Editing a minibinder against phosphoglycolate phosphatase

Let's begin with the surface our binder covers. On this phosphoglycolate phosphatase from Bacilli, helices and loops present a mix of hydrophobic side chains, polar groups and exposed backbone. Every structure and outcome I describe is a computed prediction, plausible but never checked by measurement.

Here is the target: MKKAIIFDMDGTLFQTNLILEPALSATFDVLRTKGLWQGETPIAQYREIMGVTLPVVWETLCPMHTLEVREASNVLFHEKLIELIRNGKGALYPNAEQTLATLANDYHLYIASNGQKEYLQAIVETYKLNRFIEGTYSIQSIPSGHKSDLVRSVIEENSIQAGAVVGDRSSDIQAARDNQLFSIAVRFDFAQESELQKAHIVIDNLQEIPSALATIL

And here is our starting binder, 63 residues long: MSLDEQFEELMREFDRYAREHGLRLSFSDQMDLEYRIREFRRTKDPEVLEQIRDFVQLMKEEN

The binder's second helix supplies most of the contacts, with the first and third helices and a connecting loop adding the rest. We compare each mutant with the current lead, the best design so far.

1. We start with D54N, in the third helix. Benchmarked against the starting design, this mutant ranks higher for predicted binding. The aspartate only grazes the target's Ser144 and His146, and the asparagine grazes just Ser144. Removing a negative charge may help, but the contacts don't explain the gain. We carry D54N forward.

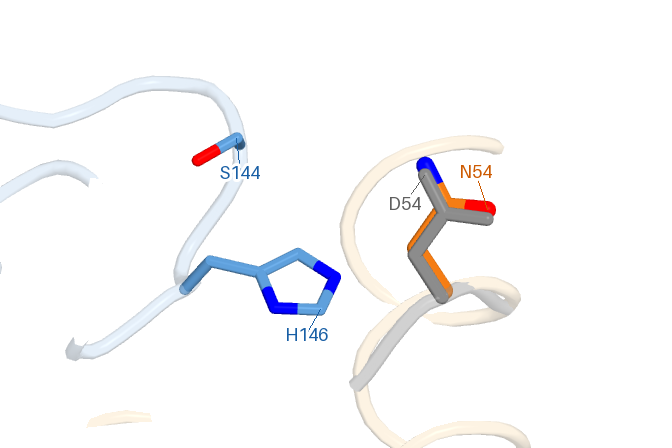
D54N beside target Ser144 and His146, with the old side chain gray, the new one orange and target residues blue. Throughout, dashed lines are the polar contacts of just the one model drawn; a bond that most other predictions lack is treated as absent in the text.

2. Next is Q30Y, in the second helix. So, this mutant versus the current lead: it is predicted to bind far more weakly. The binder's Gln30 hydrogen-bonds to the backbone of target Val52 and rests against Leu54. With tyrosine, the binder cannot be placed reliably, so I can only suggest that the ring is too bulky here. Glutamine stays.

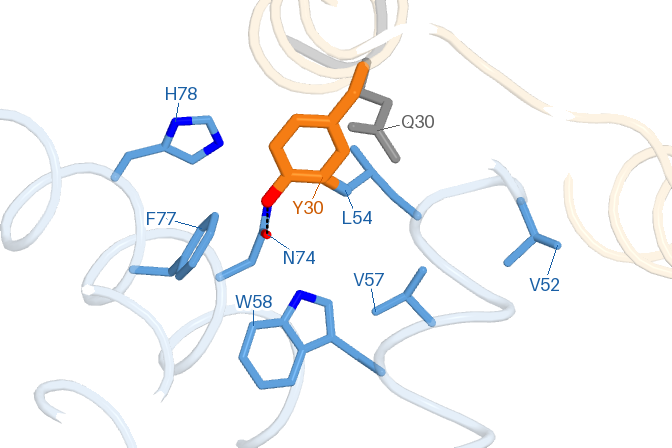
Q30Y among target residues including Val52, Leu54, Phe77 and His78.

3. Now F27H/Y35W, both in the second helix. The model's output is impaired binding to the target. The binder's Phe27 nestles among target Thr16, Leu20, Phe77 and Leu81, while histidine keeps only Thr16 and Leu20. At position 35, tryptophan meets target Gln116 and Gln140, just as tyrosine does. A polar ring in a greasy pocket is the likelier culprit, though neither edit is tested alone. We drop both.

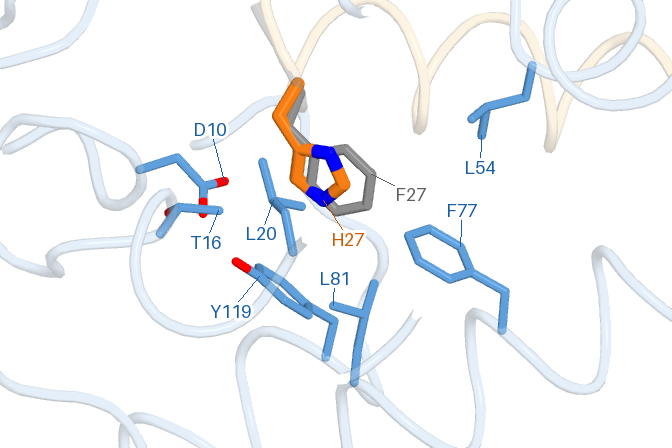
F27H with target residues including Thr16, Leu20, Phe77 and Leu81.

4. R24L/Q30H changes the loop and the second helix. Its predicted effect on binding is strongly unfavorable. Leucine stays against target Gly51 but loses arginine's hydrogen bond to the Met50 backbone. Histidine bonds to the backbone of target Met50 and Val52, yet the binder's Phe27 loses touch with target Phe77. A ring at position 30 may again fit poorly, but we can't separate that from losing the arginine. Neither edit is kept.

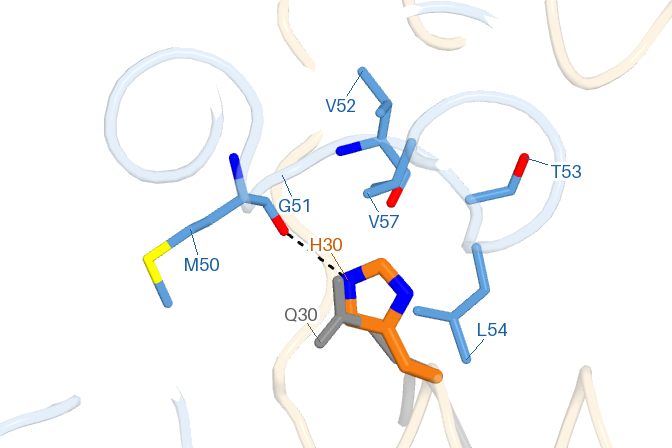
Q30H alongside the target stretch from Met50 to Leu54.

5. Take R36Y, in the second helix. Against the current lead, it ranks far lower for predicted binding. The binder's Arg36 hydrogen-bonds to the backbone of target Ile139 and Ile142, whereas tyrosine simply leans on Gly145. The binder's Met31 also loses its hold on target Gly115 and Gln116. Backbone carbonyls probably suit a long, flexible donor better than a stiff ring, and we keep arginine.

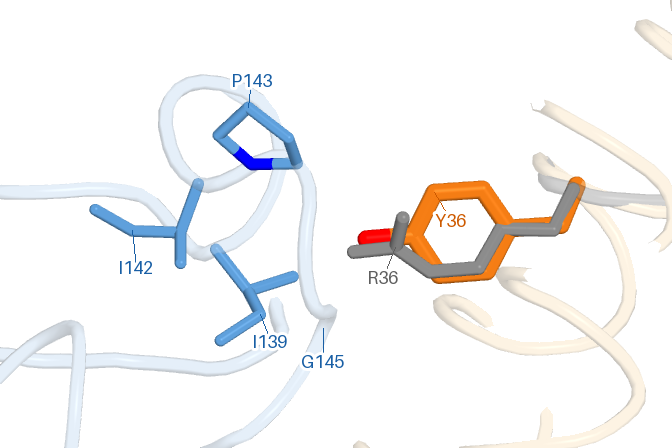
R36Y near target Ile139, Ile142, Pro143 and Gly145.

6. On the same helix comes D32H/R38Q. So, this mutant versus the current lead: it is expected to bind tighter. Histidine keeps aspartate's contact with target Ile139 and adds Asn114. At position 38, arginine brushes target Gln116, while glutamine makes no lasting contact. Meanwhile, the binder's Arg36 shifts its backbone bonding to target Gln140. Better packing may contribute, but neither edit can claim the credit alone. Both go forward.

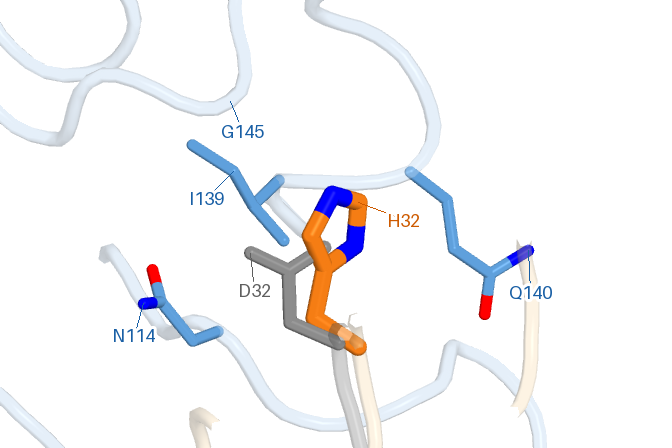
D32H with target Asn114, Ile139, Gln140 and Gly145.

7. We move to the first helix for A18Q. The model returns improved binding to the target. Alanine has no stable partner there, but glutamine reaches the backbone of target Gly51 and Thr53 and hydrogen-bonds to it. An amide long enough to meet that exposed loop plausibly explains the gain. A18Q joins the current lead.

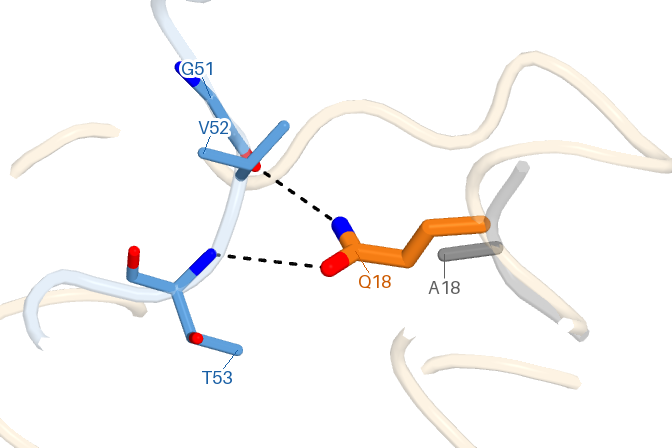
A18Q beside target Gly51, Val52 and Thr53.

8. E62N sits at the end of the third helix. Its computed effect on binding is essentially null. Glutamate lies against target Ser171, while the shorter asparagine only skims Ser170 and Glu195. That peripheral contact seems to contribute little. The current lead keeps Glu62.

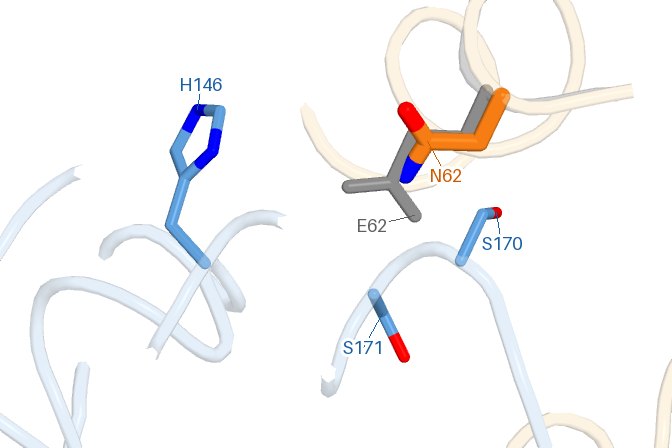
E62N near target His146, Ser170 and Ser171.

9. R36Y comes up again, now alongside the binder's Gln18, His32 and Gln38. Benchmarked against the current lead, it ranks lower for predicted binding. Arginine's hydrogen bond to the backbone of target Gln140 gives way to glancing contacts from Ile142 through Gly145. In both backgrounds, then, tyrosine forfeits backbone bonding, which likely accounts for the cost. Arginine remains.

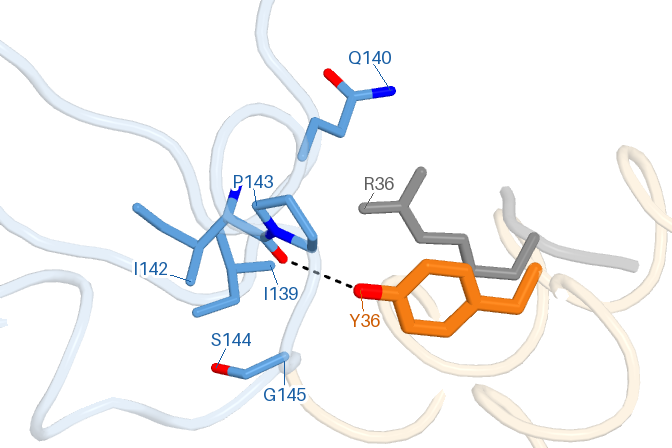
R36Y with target Ile139, Gln140 and the stretch from Ile142 to Gly145.

10. Y35F removes a hydroxyl from the second helix. So, mutant versus current lead: they are predicted to bind about the same. Either ring rests on target Gln116 and Gln140, suggesting that the hydroxyl is dispensable. We stay with tyrosine.

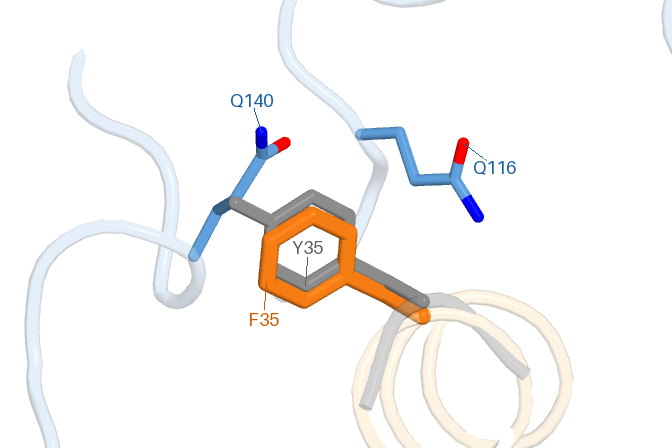
Y35F beside target Gln116 and Gln140.

11. Now M31Q, also in the second helix. The model reports essentially unaltered binding. Like methionine, glutamine fits against target Gly115 and Tyr119 and bonds through its own backbone to Gln116. It adds a hydrogen bond to that target residue's backbone, perhaps just repaying the cost of taking an amide out of water. Methionine stays.

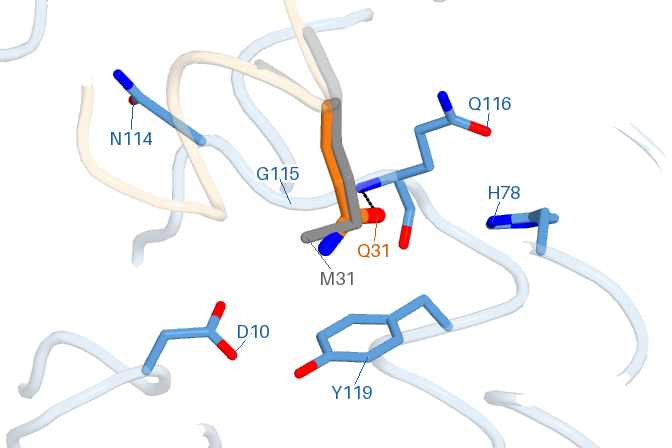
M31Q among target residues including Gly115, Gln116 and Tyr119.

12. N63H changes the binder's C-terminal residue. The predicted effect on binding is about nil. Asparagine only brushes target Arg169 and Glu195, and histidine finds no regular partner, so little seems to be at stake. We leave this edit behind.

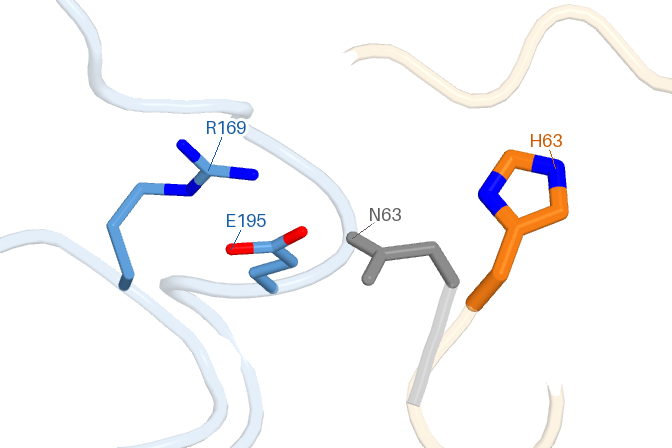
N63H near target Arg169 and Glu195.

13. Q51M is in the third helix. Set against the current lead, this mutant ranks about equally for predicted binding. Glutamine and methionine both lie against target Pro143, so that contact apparently accepts a polar or a nonpolar chain of similar length. Glutamine is retained.

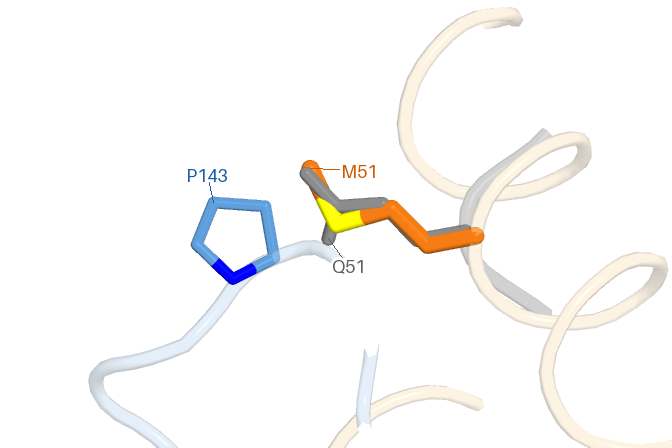
Q51M beside target Pro143.

14. Back in the loop, we have L25T. So, this mutant versus the current lead: we expect weaker binding. Both residues pair backbone to backbone with target Gly51, and threonine adds a side-chain hydrogen bond there. But the binder's Gln30 loses its bond to the backbone of target Val52 and merely touches that residue. The new bond may come at the expense of a better one. We keep leucine.

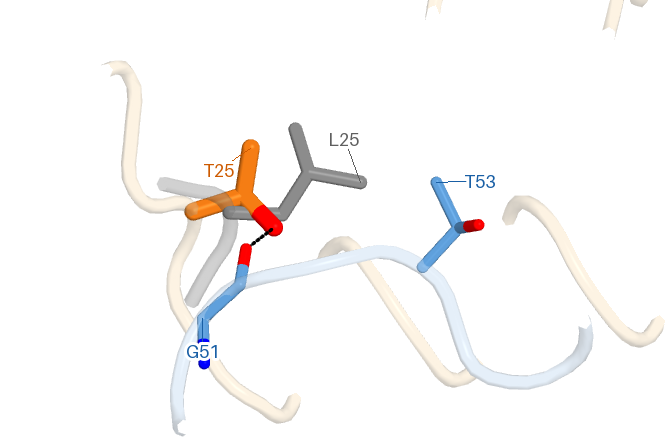
L25T with target Gly51 and Thr53.

15. M31R returns us to the second helix. The model's output is impaired binding. The bond from this residue's backbone to target Gln116 survives, but arginine leaves target Gly115 and Tyr119 for Leu54 and His78, hydrogen-bonding to the latter. Since glutamine is tolerated, arginine's extra length or charge is the probable trouble. The current lead stands.

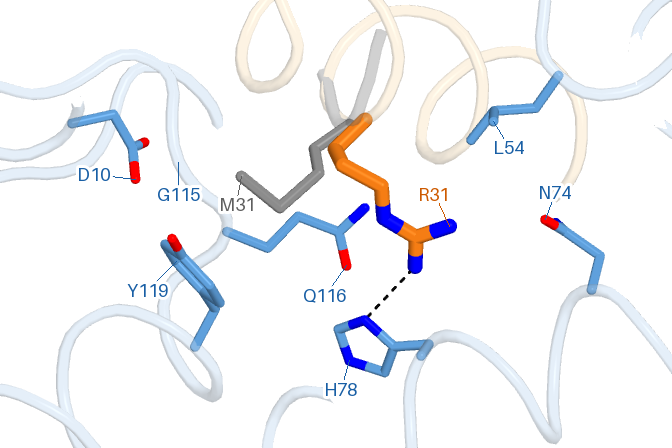
M31R among target residues including Leu54, His78, Gly115 and Tyr119.

The best design overall is mutant 7, which carries A18Q/D32H/R38Q/D54N. It ranks far above the start for predicted binding, and its interface is modelled with confidence.

Here is its sequence: MSLDEQFEELMREFDRYQREHGLRLSFSDQMHLEYRIQEFRRTKDPEVLEQIRNFVQLMKEEN

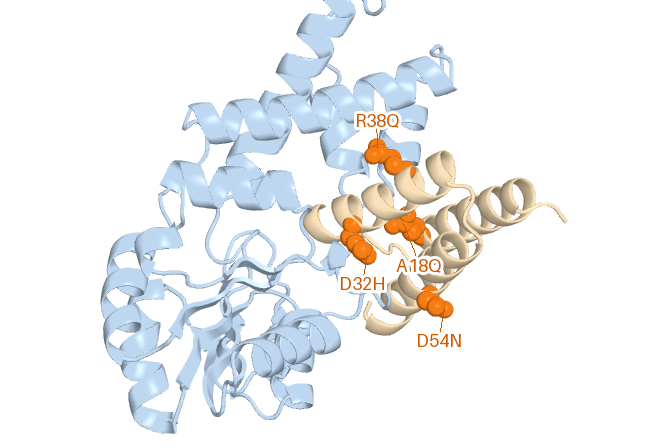
The whole final complex, with the target pale blue, the binder pale orange and the side chains changed from the start as orange spheres.

So what does this target want? The predictions favor long, flexible polar side chains that reach its exposed backbone: glutamines at binder positions 18 and 30 for the target's Gly51 to Thr53 loop, and arginine at 36 for the backbone around target Gln140. In the binder's loop, they favor keeping Leu25 and, less certainly, Arg24.

For packing, they point to a hydrophobic ring at binder position 27, though that evidence comes from a paired edit, and to a neutral chain such as methionine or glutamine at 31. Tyrosine or phenylalanine serves at 35. They also favor asparagine at 54, and histidine at 32 together with glutamine at 38, while the swaps tried at 51, 62 and 63 make little difference.

And they steer us away from rings at 30, tyrosine at 36, arginine at 31 and threonine at 25. When an edit offers a new hydrogen bond on this surface, check which existing contacts it displaces.